Side-chain substitutions in an antibody Fv modelled against a MerR family regulator

The target is a MerR family transcriptional regulator from Clostridiaceae, possibly a single domain of it.

Target sequence: MKNLYSIGEVSKIKKVTVKALRYYHKVGILIPKYIDDNTGYRYYSIDQFIHIDVIKGCRALGTSIAELQGIFKDCETEKLLKFLHIKKITS

Starting Fv: VH: QVQLVQSGAELKKPGASVKLSCKASGYTSETDIFSWVKQATGQGLEWIGEIIGALNLAYYNEKFKGRATLTADKSTSTAYMELRSLRSEDSAVYFCARGIPDDDDDIWGTGTTVTVSS VL: DIQMTQSPSSLSASVGDRVTITCKASDHIQNELAWYQQKPGQAPRLLISGASTLATGVPSRFSGSGTGKDYTLTISSLQPEDFATYYCQQEFSTEYTFGGGTKVEIK

Here is the predicted structure of the unmutated complex.
Amino acid sequence: MKNLYSIGEVSKIKKVTVKALRYYHKVGILIPKYIDDNTGYRYYSIDQFIHIDVIKGCRALGTSIAELQGIFKDCETEKLLKFLHIKKITS
Amino acid sequence: QVQLVQSGAELKKPGASVKLSCKASGYTSETDIFSWVKQATGQGLEWIGEIIGALNLAYYNEKFKGRATLTADKSTSTAYMELRSLRSEDSAVYFCARGIPDDDDDIWGTGTTVTVSS
Amino acid sequence: DIQMTQSPSSLSASVGDRVTITCKASDHIQNELAWYQQKPGQAPRLLISGASTLATGVPSRFSGSGTGKDYTLTISSLQPEDFATYYCQQEFSTEYTFGGGTKVEIK
């Protein structure tokens, strides 16, 4: 069973705004691991912290939201890290 | 240095429509979120909706969802709010605000006054 | 939709006073709450996001706290420029509702 982190906890740990996390959910590039059916509260797993790092890195290098939507549709963590490395080189 | 320039004051009759604009001067980001907020004279703030400009994806306060339409023109960095079937209760100042999701700041326009009278 | 009940609706205070304004949500909002300041004839100004995060350029005398349904804005030492109306806003649901506002006046 993986540890779950609230949107506020992720915001503090990853230094990303709650507004940004909510935006990533709305546009489909980071979907909370668990959404409580009763409260609607968003929770993230530790493995999603790498996804946040990729998003932040790619956006700092000018990657479009459309590109990010494509990347996170079908990719696992190792593939995401590889993509970030390639994007850094070509930017 | 980004500034929001809102369209000028509007005087309308009941039943008419109005389309307000909000232009971001300077550079824009594809992650811009434009929000619209109503404030009638002597009243509080009321959220109308927001639009994610890059996706032309809008969210609405249910109260306005039959009458308001939010759109954005990425090429001109301009957000629009159209409000139809105007009533006297729609007389208000309408603010637009621009936020960037990665930042805990937003930028507000100075508002557009809409007056609905017969 | 989620209703925000803000209290008090107005208060009078002196420069140097500690001021506390509360917002109660009709449902839980997971700390997705903003505080705004508005002076007459001006647009609102963001003070606090995520219940407790100060916006850029906002003086440290402003602080936010709370969890669940109950949230508080505190001004630790009221200054002349802080006389304004304050609004909370929840950003948790798909409809971002404002509180009714709190007018802070000089005594």

All structures shown, and every gain, loss or lack of effect, are computed rather than measured. Binder residues are marked HC (heavy chain) or LC (light chain) and numbered sequentially along each chain; unmarked residues belong to the target.

The starting design, which is the first lead, sets its heavy-chain loops against the helical residues A20, Y23, K26, V27, R59 and I65. HC E50 forms a salt bridge with K26, and HC D102 with R59. The light chain covers the strand around Y41, while LC E32 pairs with R22 and R42.

(1) HC P101->Q, in CDR-H3, has a roughly neutral predicted influence on binding, and the lead stands. Glutamine keeps proline's backbone hydrogen bond to T17 and its packing on Y23, but gives up A20. The bonds from HC T31 and HC D102 to R59 also lapse, apparently at little net cost.

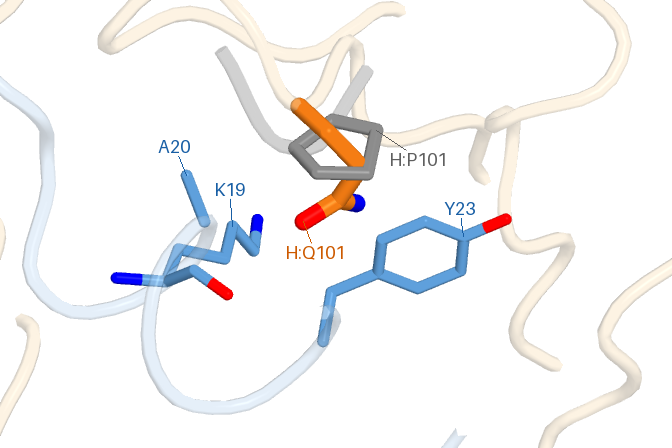
HC P101->Q beside K19, A20 and Y23, with the old side chain gray, the new one orange and target residues blue. Here and below, any dashes link polar atoms that lie close in one sampled model; the text counts only contacts that most of the models share.

(2) HC D102->T likely makes the Fv a looser binder than the current lead and is dropped. Neutral threonine cannot sustain the salt bridge to R59 and only grazes T17, A20 and Y24. Since HC E30 takes over that bridge, its loss may not be the whole explanation.

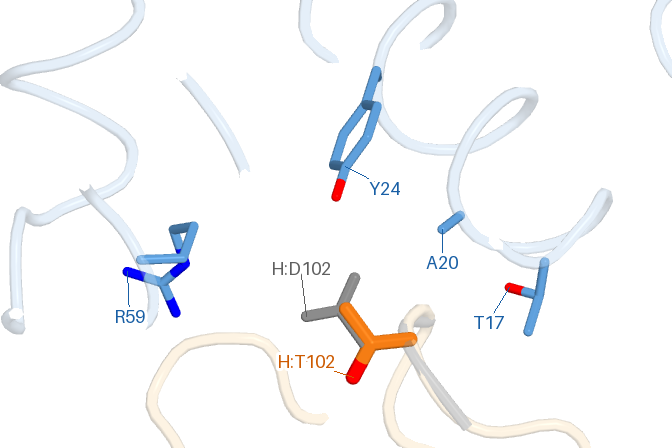
HC D102->T with T17, A20, Y24 and R59.

(3) HC I33->E, in CDR-H1, makes predicted binding weaker and is rejected. Isoleucine rests against Y23, whereas the variant cannot be placed reliably. Burying a carboxylate against an aromatic ring probably costs hydration without offering a compensating charge.

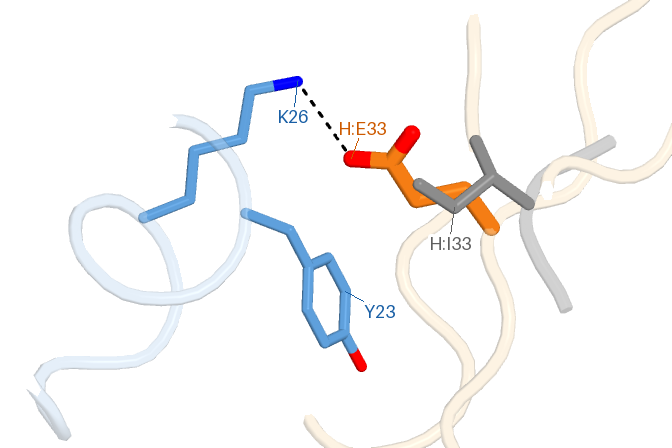
HC I33->E with Y23 and K26.

(4) HC D102->Y with LC F92->H is predicted to disfavor binding, so neither is kept. The pair removes an acid facing R59 and puts a more polar ring where CDR-L3 lies on G40 and Y41. No dependable complex emerges, and the effects cannot be separated.

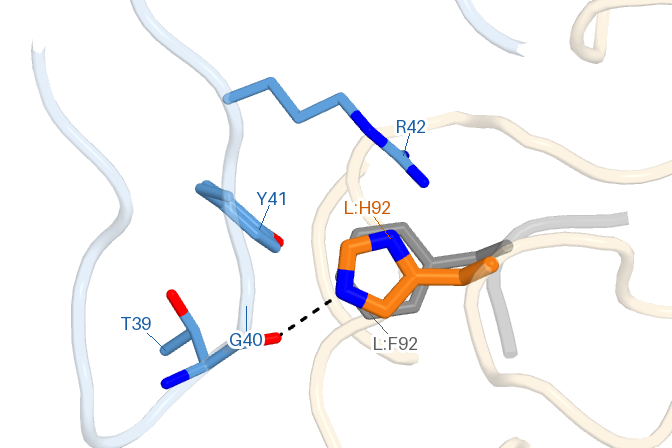
LC F92->H with T39, G40, Y41 and R42.

(5) HC D102->N, LC Q30->R and LC T53->S are expected to give a far looser binder and are discarded. LC Q30 in the lead contacts I7, Y41 and R42, while LC T53 has no stable partner. Arginine could be repelled by R42, but the variant's placement is too uncertain to tell.

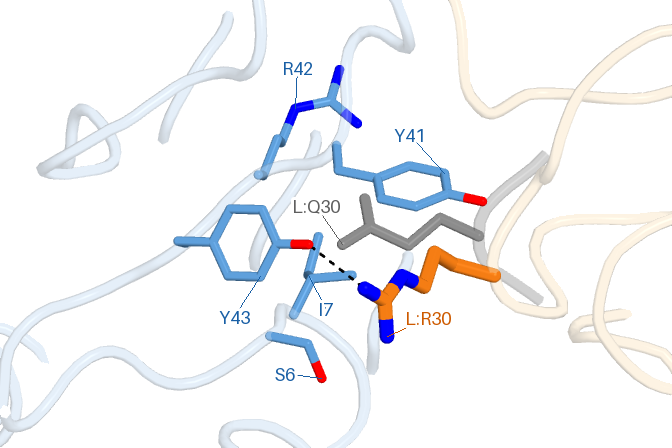
LC Q30->R with I7, Y41 and R42.

(6) HC E30->D with HC I52->F makes predicted binding stronger, and this design becomes the current lead. The shorter acid leaves S64, keeps its hydrogen bond to the I65 backbone and pairs with R59, which HC T31 and HC D102 release. In CDR-H2, phenylalanine extends the packing from Y23 to K26 and V27, plausibly because its broad ring covers more of the helix. HC D103 also gains a backbone hydrogen bond to K19. Either substitution, or both, may be responsible.

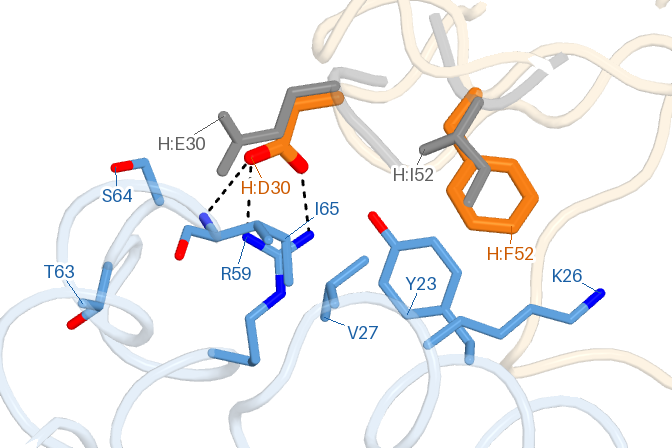
HC E30->D and HC I52->F with Y23, K26, V27, R59 and I65.

(7) HC D102->F is predicted to disfavor binding strongly and is not retained. The aspartate now only brushes T17, A20 and Y24, whereas phenylalanine packs against the latter two, so added contact does not explain the result. As threonine also fares poorly, negative charge may matter near this basic surface even without a steady salt bridge.

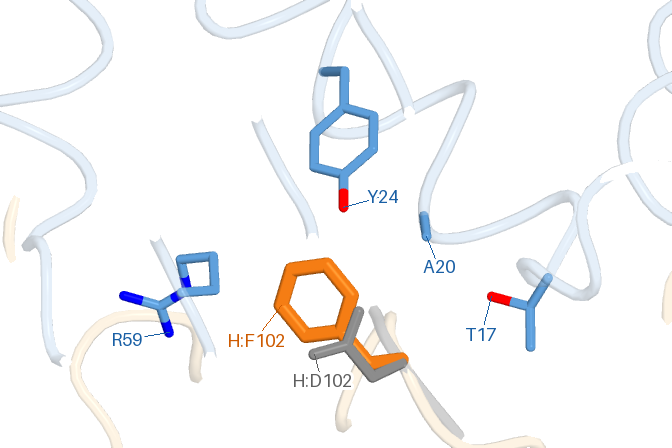
HC D102->F with T17, A20, Y24 and R59.

(8) HC L57->Q likely loosens binding, leaving the current lead in place. Leucine's glancing contact with K26 disappears, as does the bond from HC D103 to K19. These small changes offer little explanation, although a nonpolar side chain may suit this edge of CDR-H2.

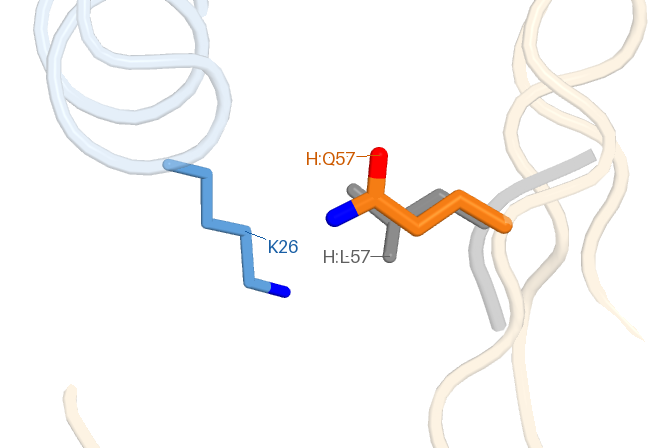
HC L57->Q with K26.

(9) LC S93->T makes predicted binding essentially no different and is set aside. Neither small hydroxyl side chain engages the target consistently. The bond from HC D103 to K19 vanishes again, suggesting that it contributes little.

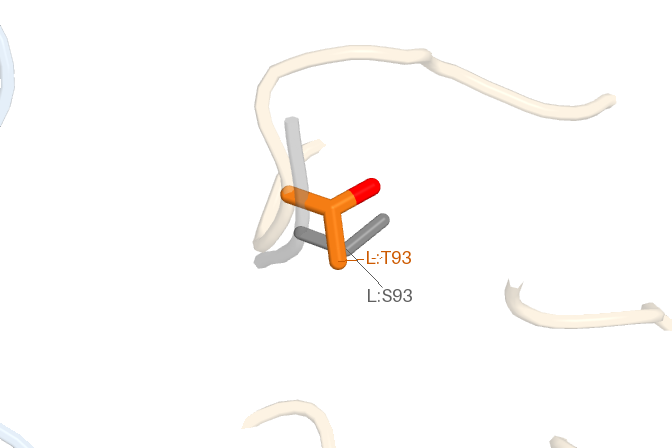
LC S93->T, with no target residue near enough to draw.

(10) HC D30->I, in CDR-H1, strongly disfavors binding in the prediction and is rejected. No trustworthy arrangement is found. Isoleucine can neither pair with R59 nor accept a side-chain hydrogen bond from the I65 backbone, as both aspartate and glutamate can.

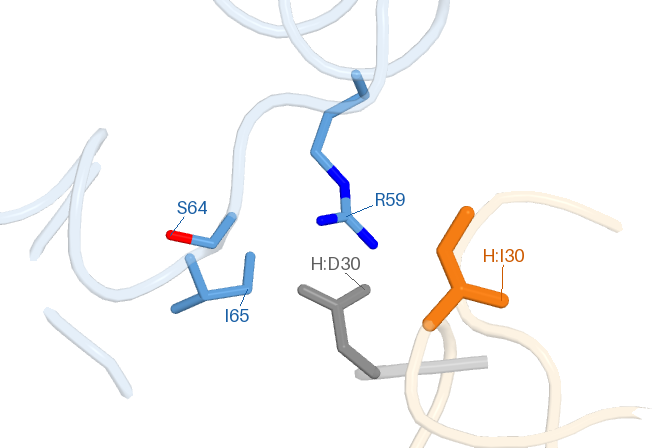
HC D30->I with R59, S64 and I65.

(11) HC F52->E, HC G53->L and LC Q30->R likely make a far looser binder, and none is kept. They replace the ring on Y23, K26 and V27 with an acid, enlarge a non-contacting glycine and alter the partner of Y41. With the complex unresolved, no single cause can be assigned.

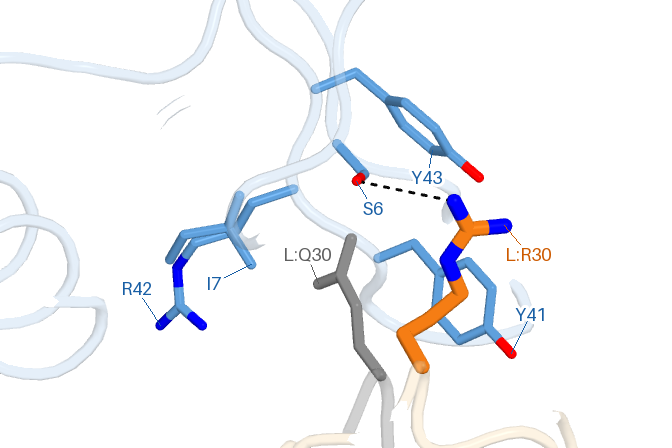
LC Q30->R with I7, Y41 and R42.

(12) HC L55->F, HC I100->V and LC S93->T make predicted binding stronger, and all enter the current lead. Leucine reaches V27 and I65; phenylalanine adds A66 and Q69, while HC D30 settles onto I65 and HC L57 onto V27. HC V100 forms a backbone hydrogen bond to K19, which isoleucine merely skims. LC T93, neutral alone, still has no stable contact, so the heavy-chain changes are the likelier source.

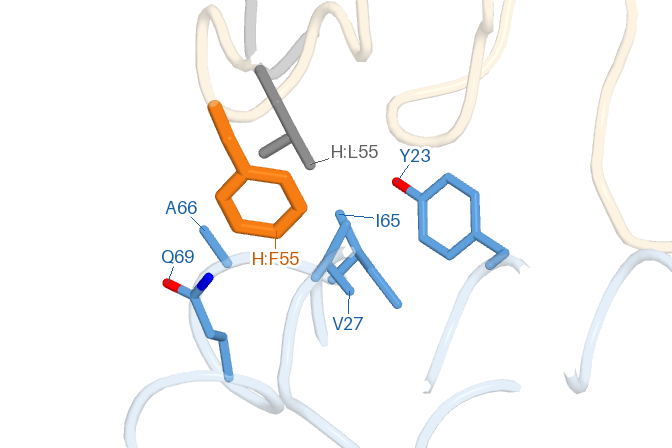
HC L55->F with Y23, V27, I65, A66 and Q69.

(13) HC T31->S, HC Y59->D and HC D105->Y are predicted to disfavor binding greatly and are dropped. Serine bonds to R59 but leaves I65. Aspartate replaces tyrosine's packing and backbone bond at K26 with a salt bridge, and HC Y105 loses a faint contact with K19. HC F52 and HC F55 also cover less surface, which the new polar contacts seemingly cannot repay.

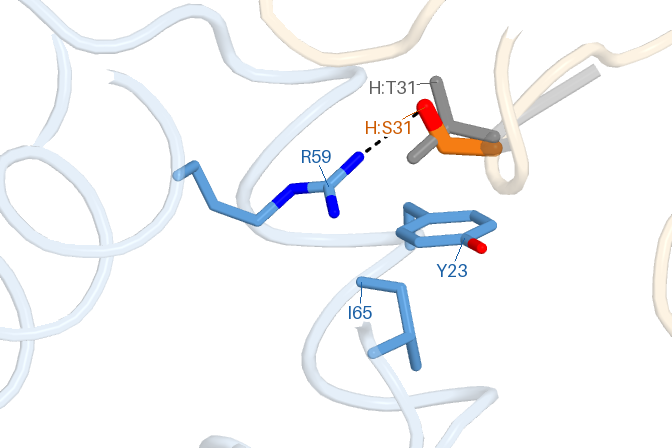
HC T31->S with Y23, R59 and I65.

(14) HC D30->E, HC L57->E and HC Y59->R likely yield a much looser binder, so the current lead stands. HC E30 preserves the aspartate's contacts. HC E57 trades packing on V27 for a salt bridge to K26, while HC R59 loses tyrosine's hold on that lysine, perhaps through charge repulsion. HC F52 slips off Y23 and V27, and HC F55 off I65, again suggesting that salt bridges substitute poorly for this packing.

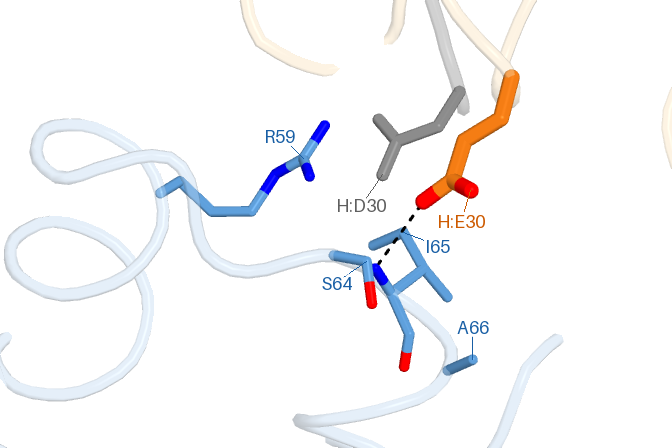
HC D30->E with R59, S64, I65 and A66.

(15) HC G53->R makes predicted binding stronger and joins the current lead. Neither residue contacts the target steadily, and the only addition is HC P101 packing on K19. The contacts do not account for the gain, though replacing glycine might stiffen CDR-H2.

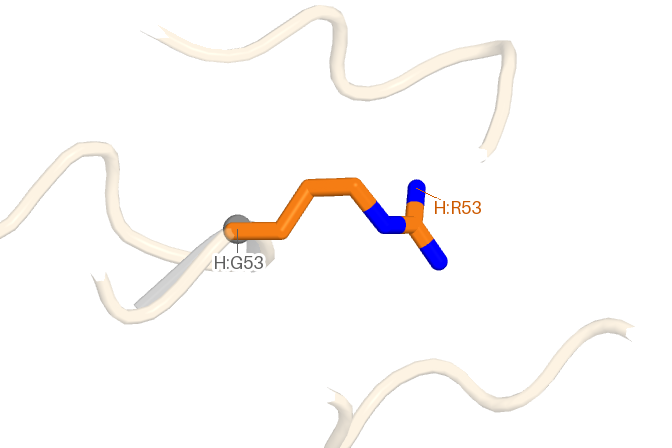
HC G53->R, with no target residue near enough to draw.

(16) HC F52->I, HC F55->V and LC Q30->N are predicted to disfavor binding and are not adopted. Isoleucine retains Y23, K26 and V27, but valine scarcely reaches V27 and Q69, abandoning Y23, I65 and A66. Asparagine holds Y41 while losing I7 and R42. Shorter reach at these last two positions is a plausible cause.

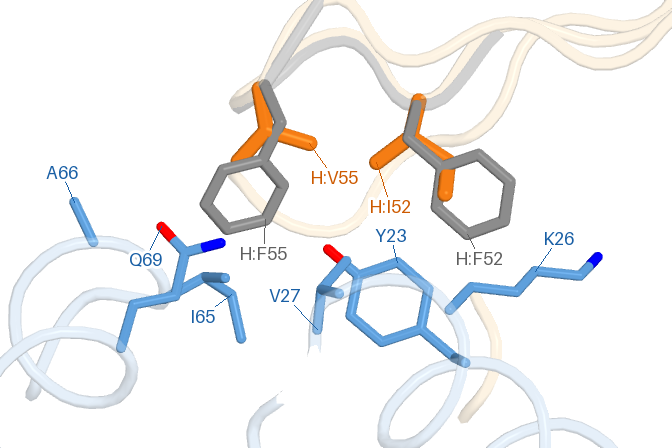
HC F52->I and HC F55->V with Y23, K26, V27, I65, A66 and Q69.

(17) HC E50->L, HC F52->Y and HC D103->N likely loosen binding greatly and are discarded. Leucine forfeits the salt bridge to K26, tyrosine loses V27, and HC N103 remains peripheral near K19. Packing by HC F55 and HC L57 also thins, so lost charge and poorer fit may both contribute.

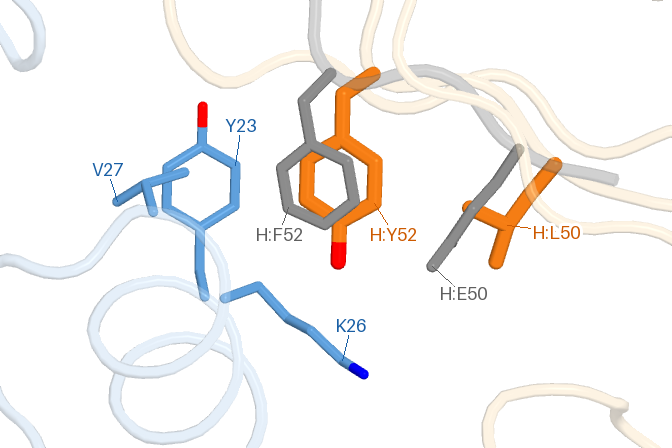
HC E50->L and HC F52->Y with Y23, K26 and V27.

(18) HC D30->Q with LC E91->Y makes predicted binding much weaker, and the current lead is retained. Glutamine loses the bonds to R59 and I65. Tyrosine gains packing and a backbone hydrogen bond at R22, which glutamate hardly reaches in the lead. Removing the acid at HC position 30 is the likelier cause, given trial 10, but is not isolated here.

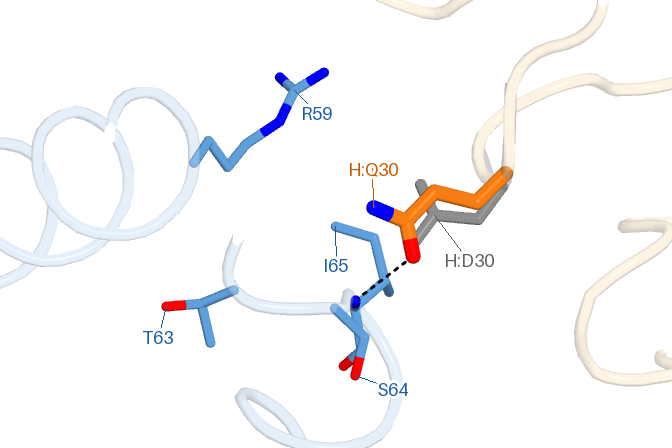
HC D30->Q with R59, T63, S64 and I65.

The best design overall comes from trial 15. It carries HC E30->D, HC I52->F, HC G53->R, HC L55->F, HC I100->V and LC S93->T. Its predicted binding is far better than that of the start, with moderate confidence in the modelled interface.

Final Fv: VH: QVQLVQSGAELKKPGASVKLSCKASGYTSDTDIFSWVKQATGQGLEWIGEIFRAFNLAYYNEKFKGRATLTADKSTSTAYMELRSLRSEDSAVYFCARGVPDDDDDIWGTGTTVTVSS VL: DIQMTQSPSSLSASVGDRVTITCKASDHIQNELAWYQQKPGQAPRLLISGASTLATGVPSRFSGSGTGKDYTLTISSLQPEDFATYYCQQEFTTEYTFGGGTKVEIK

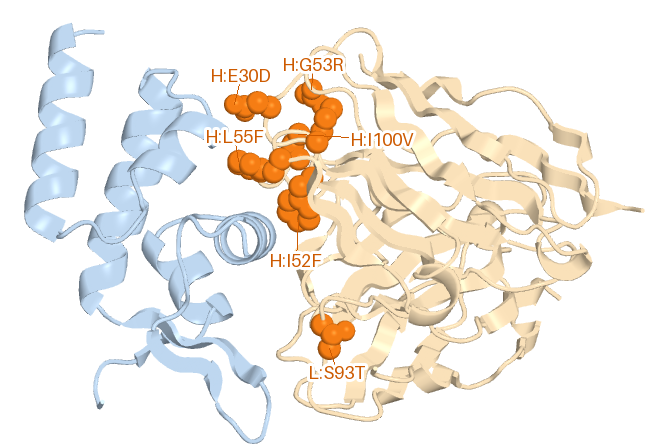
The final complex, with the target pale blue, the binder pale orange and side chains that differ from the start as orange spheres.

The predictions favor broad nonpolar coverage of Y23, V27 and I65, supplied by HC I33, HC F52, HC F55 and HC L57, with HC Y59 lying on K26. They favor an acid at HC position 30, serving R59 and the I65 backbone, and aspartate at HC position 102. Arginine is preferred to glycine at HC position 53, for reasons that remain unclear. The final model also pairs HC E50 with K26, HC D106 with K19 and LC E32 with R22 and R42, and sets LC Q30 and LC F92 against Y41, although none of these is tested alone. The changes to avoid are removing the acids at HC positions 30 and 102, putting charge against Y23 and, more tentatively, shrinking HC F55 or exchanging CDR-H2 packing for extra salt bridges.